Substitutions in a minibinder against an ASCH domain-containing protein

The target is an ASCH domain-containing protein, or possibly one domain of it.

Target sequence: MKGLLIRSPWIDLILEGKKTWEIRGSNTKKRGRIGLIKSGSGIVYGTVNIVESKELTLDEYKNGSHLHCVSSEDTIQLPYKKTYAWVLDNPIIYDTPIPYQHPMGAVIWVDLSKALNIK

Starting binder sequence: QLSEDDMMENAIGVMAQVVIDNGLADDVFVQPYSGSMEELMAMGTKRILEILKEKGVSLEKFLKMISEYLTEKEMKIVIKKFKEALQ

Structure prediction before any mutation:
């Protein structure tokens, strides 16, 4: 399972099911269940499912404020040259957050299959 | 207009996605220092250079691949950071 680093408060909104659009400047081919890592913590707080990656028009970005949780006053223009929504569903919050060992050389994605194999 | 920090954050994200989606690395991670985007960008570009050398991919080819997603301003920042990392 791959883990994605996300900052507060966005990671909390995803885990609570309030944020279903993660806004990025690129497409992703990743699909299925991913871990959610709070940036700078070294801890996995839960998981979510990536179901789709779609490029947004400005209108879709403006109309998606309730999904991406960026306030409507900050959606006057697209944030990137190409703006994508990574569409998320089925968040799972761990009862006990799981520490992991950062793999050497990872940039944004972490392979959690070895790091989470505590036993 | 994106701030320089916002442009760096997007650029490092785009670079990581291009690396992963093109099978150049399975596991690419850089821990942010105390919110300093300058440090994250410097570490990220150095690590990406190592991956490119290992896989036999030229920096020119990689820059072409990421240019689809980055503005001219973002590309100038990226090129400057790669030049610094090659020092």
């Amino acid at each position: 399972m791959k883990g994605l680093l996300i900052r507060s408060p966005w990671i909390d909104l995803i885990l609570e099911g309030k944020k279903t659009w993660e806004i990025r400047g690129s497409n992703t081919k990743k699909r299925g269940r991913i871990g959610l890592i709070k940036s700078g913590s070294g801890i996995v707080y839960g998981t979510v499912n990536i179901v789709e990656s779609k490029e947004l028009t400005l209108d879709e970005y403006k109309n998606g404020s309730h999904l991406h949780c960026v306030s409507s006053e900050d959606t006057i223009q697209l944030p990137y040259k190409k703006t994508y929504a990574w569409v998320l569903d089925n968040p799972i919050i761990y009862d006990t957050p799981i520490p992991y060992q950062h793999p050497m050389g990872a940039v944004i994605w972490v392979d959690l299959s070895k790091a989470l194999n505590i036993k | 207009q994106l701030s320089e920090d916002d442009m760096m954050e997007n650029a490092i994200g785009v670079m990581a996605q291009v690396v992963i989606d093109n099978g150049l690395a399975d596991d690419v991670f850089v821990q942010p220092y105390s919110g300093s985007m300058e440090e994250l960008m410097a570490m990220g570009t150095k690590r990406i250079l190592e991956i490119l050398k290992e896989k036999g991919v030229s920096l020119e080819k990689f820059l072409k691949m990421i240019s689809e997603y980055l503005t001219e301003k973002e590309m100038k920042i990226v090129i400057k950071k790669f030049k610094e990392a090659l020092q």

All structures and effects on binding described here come from computation, not experiment.

1. The expected effect of F29E is that binding gets neither stronger nor weaker. Binder F29 lies against target G105 and V107 and forms backbone hydrogen bonds with G105 and A106, whereas E29 only grazes target P103. These contacts appear dispensable or offset elsewhere. The starting design remains the running best.

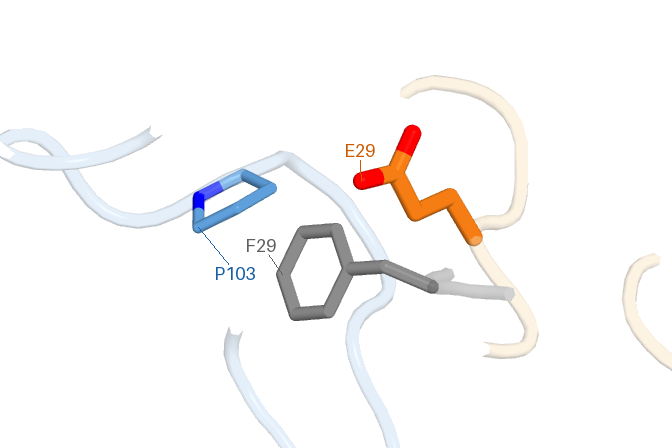
F29E near target P103, with the old binder laid onto the new pose, the old side chain gray, the new one orange and target residues blue. In every panel, a dashed line is a polar contact in that particular model; some don't hold up in repeat predictions, and the text doesn't count them.

2. Upon L70R, the complex is predicted to form less readily. This binder loop position keeps its backbone hydrogen bond to target K81, so the cost may come from placing a positive charge near that lysine or from losing leucine's hydrophobic bulk. Target R7 also exchanges its salt bridge with binder E9 for bridges with D5 and D6. L70 stays.

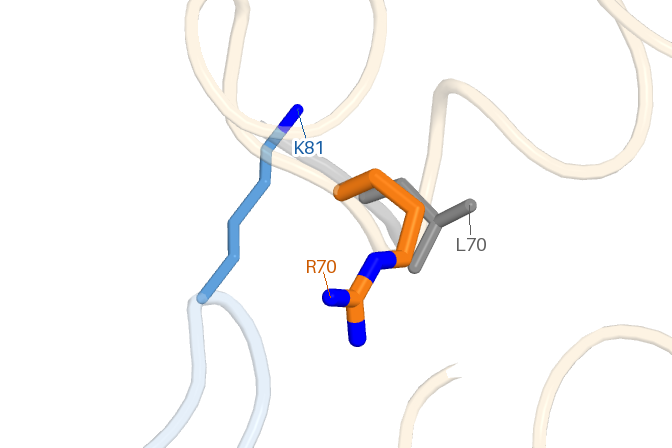
L70R beside target K81.

3. D27S: no appreciable change in predicted binding. Serine removes a negative charge from a binder loop close to target D111, but only brushes target K2 and W109. Relieving that repulsion seems to be worth little, and D27 is retained.

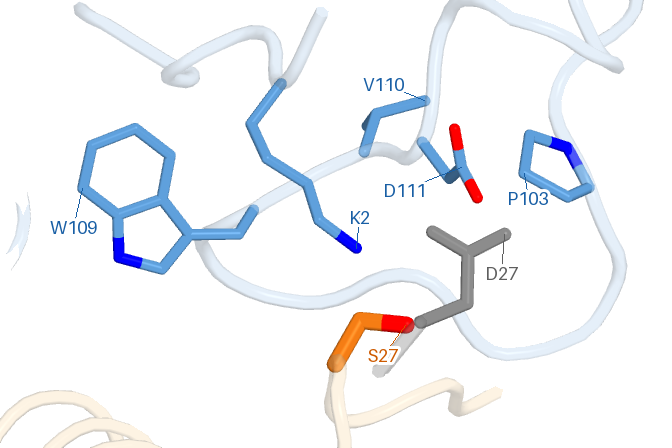
D27S with target K2, W109 and D111.

4. The predicted effect of D26G+R47L is that binding gets much weaker. The loop backbone at binder position 26 loses its hydrogen bond to target K2, and position 47, in helix 2, loses a faint contact with target G105. Glycine may loosen the loop, but neither substitution is tested alone. Both are discarded.

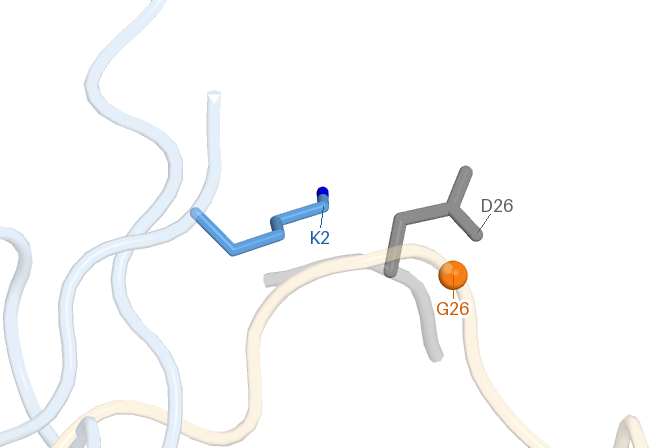
D26G beside target K2.

5. Upon L70D, the complex is expected to form far less readily. The binder cannot be placed reliably on the target, so contacts cannot explain the result. Since both charges fare poorly here, leucine's hydrophobic side chain may support the binder loop that meets target K81. The running best is unchanged.

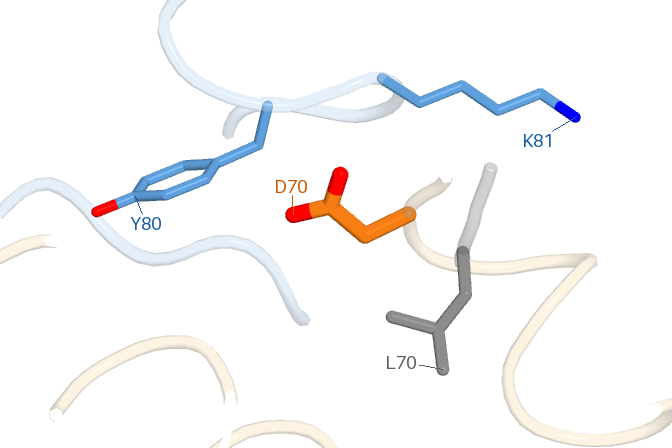
L70D with target Y80 and K81.

6. I20K: a worse binder, by prediction. I20, in binder helix 1, rests against target W109, while lysine finds no lasting partner. Nearby binder Q17 also loses its hydrogen bonds to target T28 and W109 and its contact with W86. A positive charge probably disturbs this aromatic patch, and the substitution is dropped.

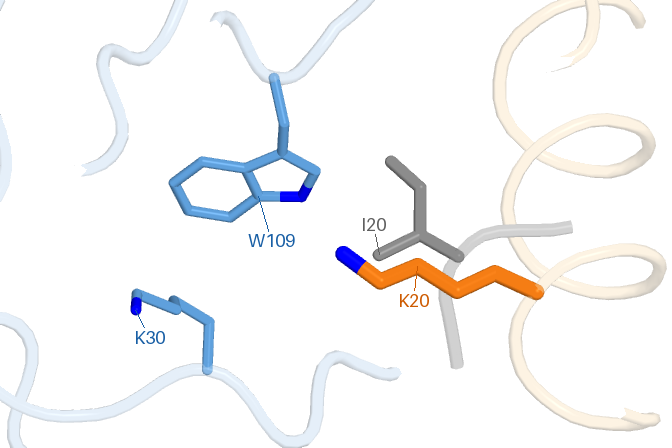
I20K with target K30 and W109.

7. The computed effect of G13V+V28L is that binding weakens. In binder helix 1, V13 makes firmer contact with target I108 than glycine does, but loop residue 28 loses its backbone hydrogen bond with target V107. That loss may outweigh the added packing, although the two effects are not separated. Neither substitution is kept.

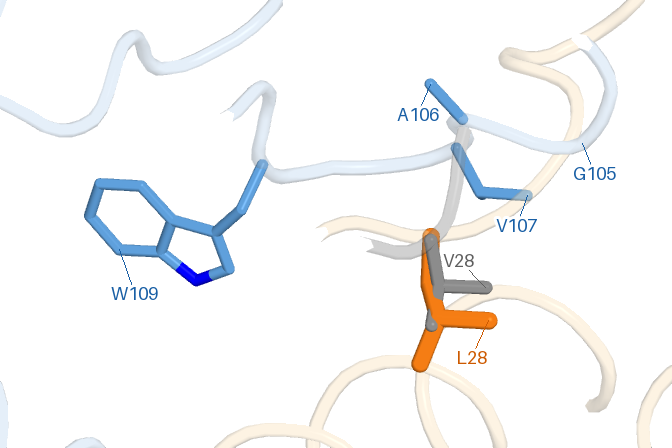
V28L with target G105, A106, V107 and W109.

8. Upon F29Y+V30Y, the modelled complex forms about as readily. The binder loop trades backbone hydrogen bonds with target G105 and A106 for one between Y29 and target W109, and Y30 settles against target G105. Binder D26 also releases target K2. The loop seems able to adopt comparable arrangements, and the running best stands.

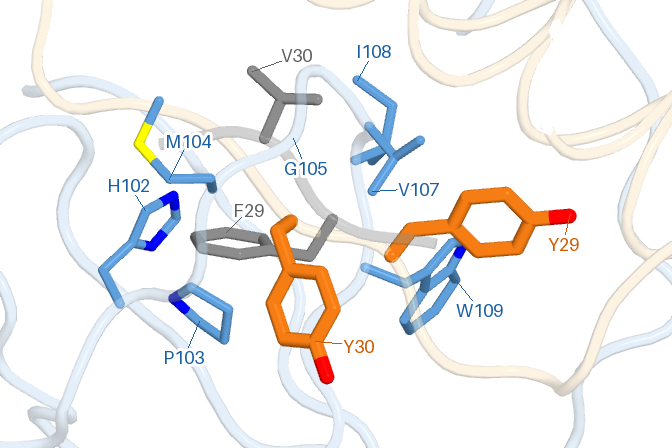
F29Y+V30Y near target G105, V107 and W109, with the old binder laid onto the new pose.

9. E9D: essentially the same computed binding. The shorter side chain in binder helix 1 still forms a salt bridge with target R7, suggesting that either acid can reach it. E9 is retained.

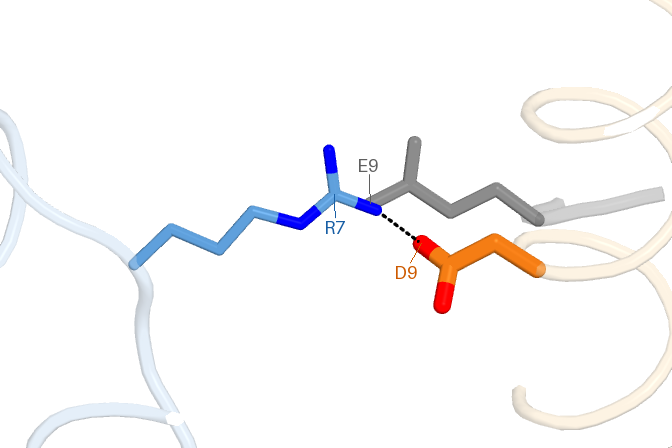
E9D beside target R7.

10. D27E+V28F is predicted to leave binding about where it was. Binder E27 remains near the like charge of target D111. F28 leans on target V107 but lacks valine's backbone hydrogen bond to it, so packing may compensate for the bond. The pair is not carried forward.

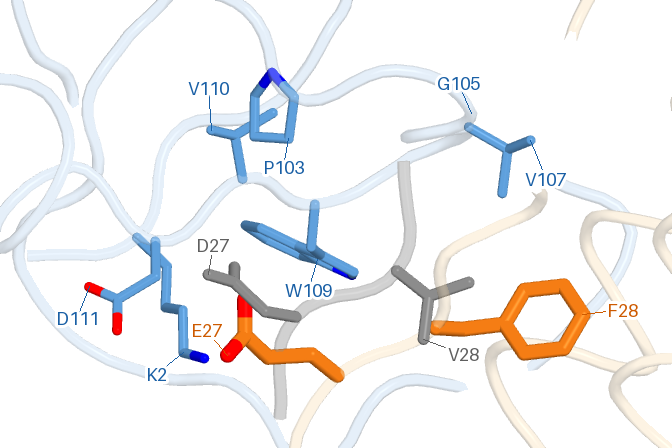
D27E+V28F with target K2, V107, W109 and D111.

11. Upon I12V, the complex is predicted to form about as readily. Both side chains reach from binder helix 1 to target V107, so isoleucine's extra carbon apparently adds little to this hydrophobic contact. I12 stays.

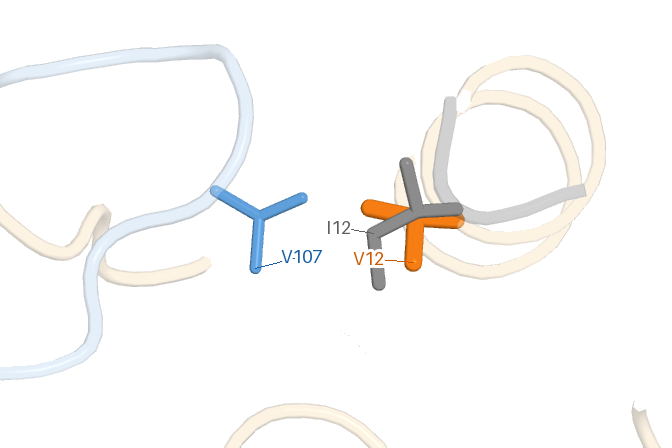
I12V beside target V107.

12. E68Q: no real change in expected binding. In binder helix 3, a hydrogen bond to target K82 replaces the salt bridge and packing with that lysine. A neutral polar partner seems sufficient, perhaps helped by new contacts elsewhere, such as binder V14 with target G25. E68 is kept.

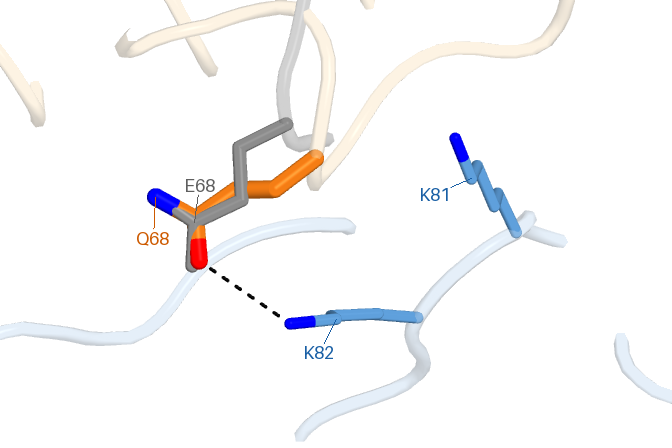
E68Q with target K81 and K82.

13. The predicted effect of Q17Y is neither a gain nor a loss in binding. Binder Q17 hydrogen-bonds to target T28 and W109 and contacts W86; tyrosine instead lies along target S26 and N27. A new salt bridge from binder D21 to target K29 may help offset the lost bonds. The starting design is still the running best.

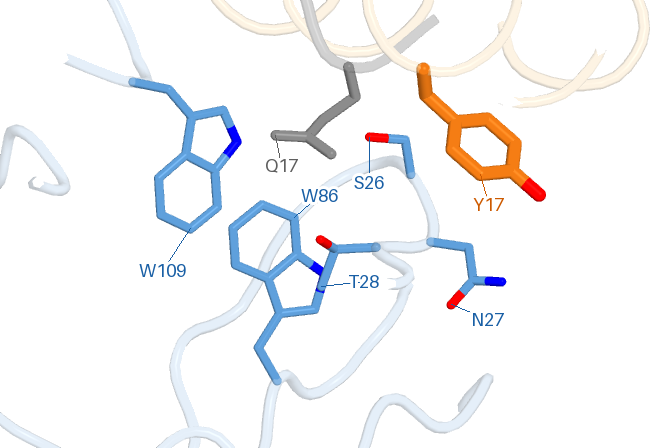
Q17Y with target S26, N27, T28, W86 and W109.

14. Upon Q17E+F29E, the complex is predicted to form more readily. Binder E17 keeps glutamine's contacts with target T28, W86 and W109 and adds S26, while E29 only skims target G105. Binder D21 and D27 gain salt bridges with target K29 and K2, respectively, although binder I20 and D26 lose their contacts. Because F29E alone is neutral in round 1, the gain probably depends on Q17E, by itself or in combination. Glutamate preserves glutamine's shape and is a strong hydrogen-bond acceptor, which may suit this lysine-flanked site. Both substitutions enter the running best.

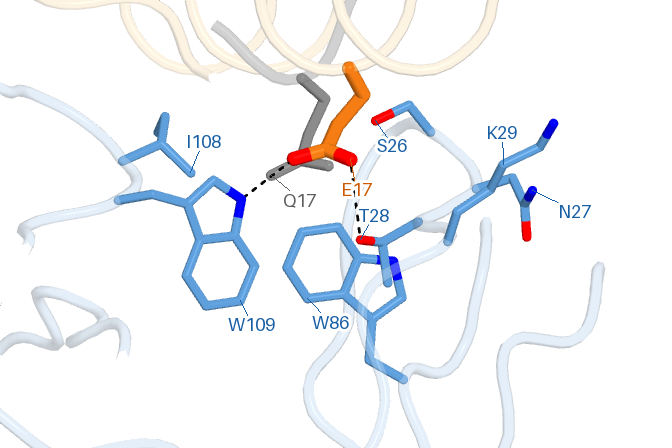
Q17E with target S26, T28, W86 and W109.

15. G13Y+Y69D: a worse predicted binder than the new running best. Binder Y13 spreads over target R24, V107 and I108. In helix 3, D69 gives up tyrosine's packing against target K82 and Y84 for a salt bridge with K82. Binder salt bridges to target K29 and K30 also disappear. Lost aromatic packing or crowding at position 13 could be responsible, and both substitutions are discarded.

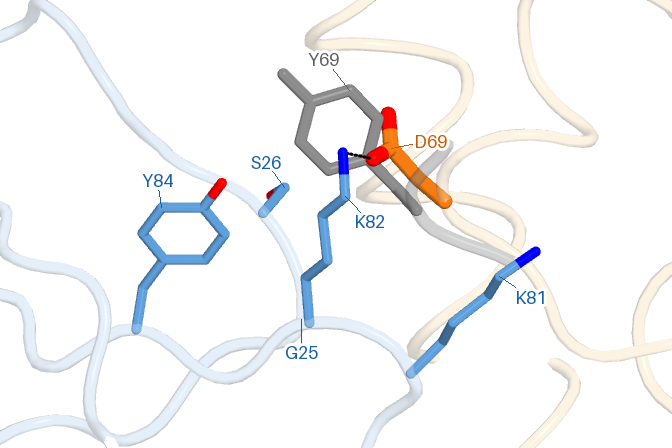
Y69D with target S26, K82 and Y84.

16. The expected effect of Q31F is that binding stays about the same. In the binder loop, glutamine lightly touches target M104 and G105, whereas phenylalanine sits against P103 and M104. The added hydrophobic contact brings no evident benefit, for reasons the contacts do not reveal. Q31 remains.

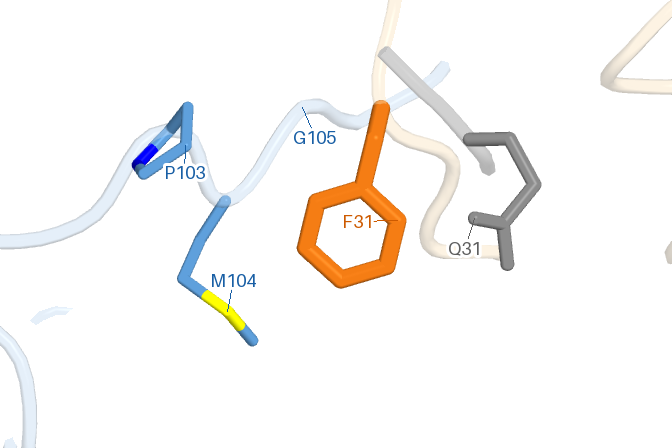
Q31F near target P103, M104 and G105, with the old binder laid onto the new pose.

17. Upon G13D, the complex is expected to form more readily. Binder G13 scarcely reaches target S26 and I108; aspartate rests against I108 and forms a salt bridge with target R24. Salt bridges to target K29 and K30 are lost, yet this single substitution is a net gain. Valine and tyrosine also reach I108, in pairs that fare worse, so the charge match with R24 is the more plausible cause. G13D is carried forward.

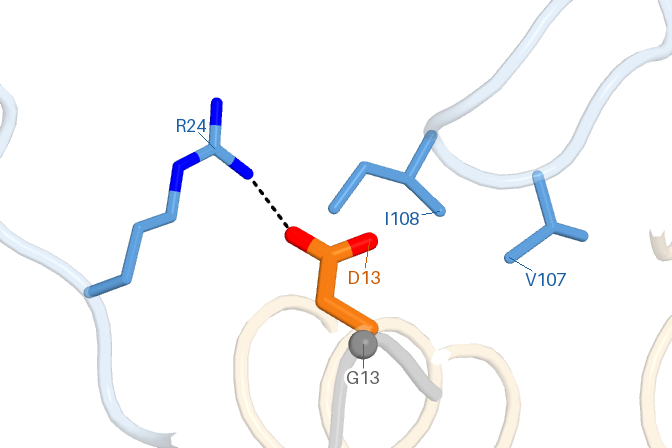
G13D with target R24, V107 and I108.

The best design overall carries G13D+Q17E+F29E. It is predicted to bind far better than the starting design, and its interface is modelled with confidence.

Final binder sequence: QLSEDDMMENAIDVMAEVVIDNGLADDVEVQPYSGSMEELMAMGTKRILEILKEKGVSLEKFLKMISEYLTEKEMKIVIKKFKEALQ

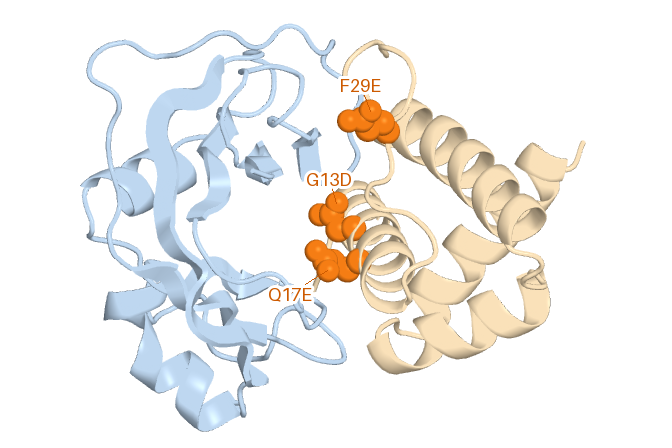
The final complex, with the target pale blue, the binder pale orange and the side chains that differ from the start shown as orange spheres.

The predictions favor a binder whose first helix combines well-placed acids with hydrophobic contacts. The clearest preferences are aspartate at position 13, facing target R24, and glutamate at 17, hydrogen-bonding to target T28 and W109, although the latter is tested only alongside F29E. Either acid at binder position 9 serves target R7, isoleucine or valine at 12 suits target V107, and isoleucine is preferred to lysine at 20, beside target W109.

The binder loop from 26 to 31 relies largely on backbone hydrogen bonds, to target K2, G105 and V107, and tolerates varied side chains; in the final design, E29 also hydrogen-bonds to target H102. Around helix 3, the predictions accept glutamate or glutamine at binder position 68, opposite target K82, and favor keeping leucine at 70. They argue against a charge of either sign at 70 and against lysine at 20. Less certainly, since each is seen only in a pair, they discourage valine or tyrosine at 13, D26G, V28L, R47L and replacing Y69, which lies against target K82 and Y84, with aspartate.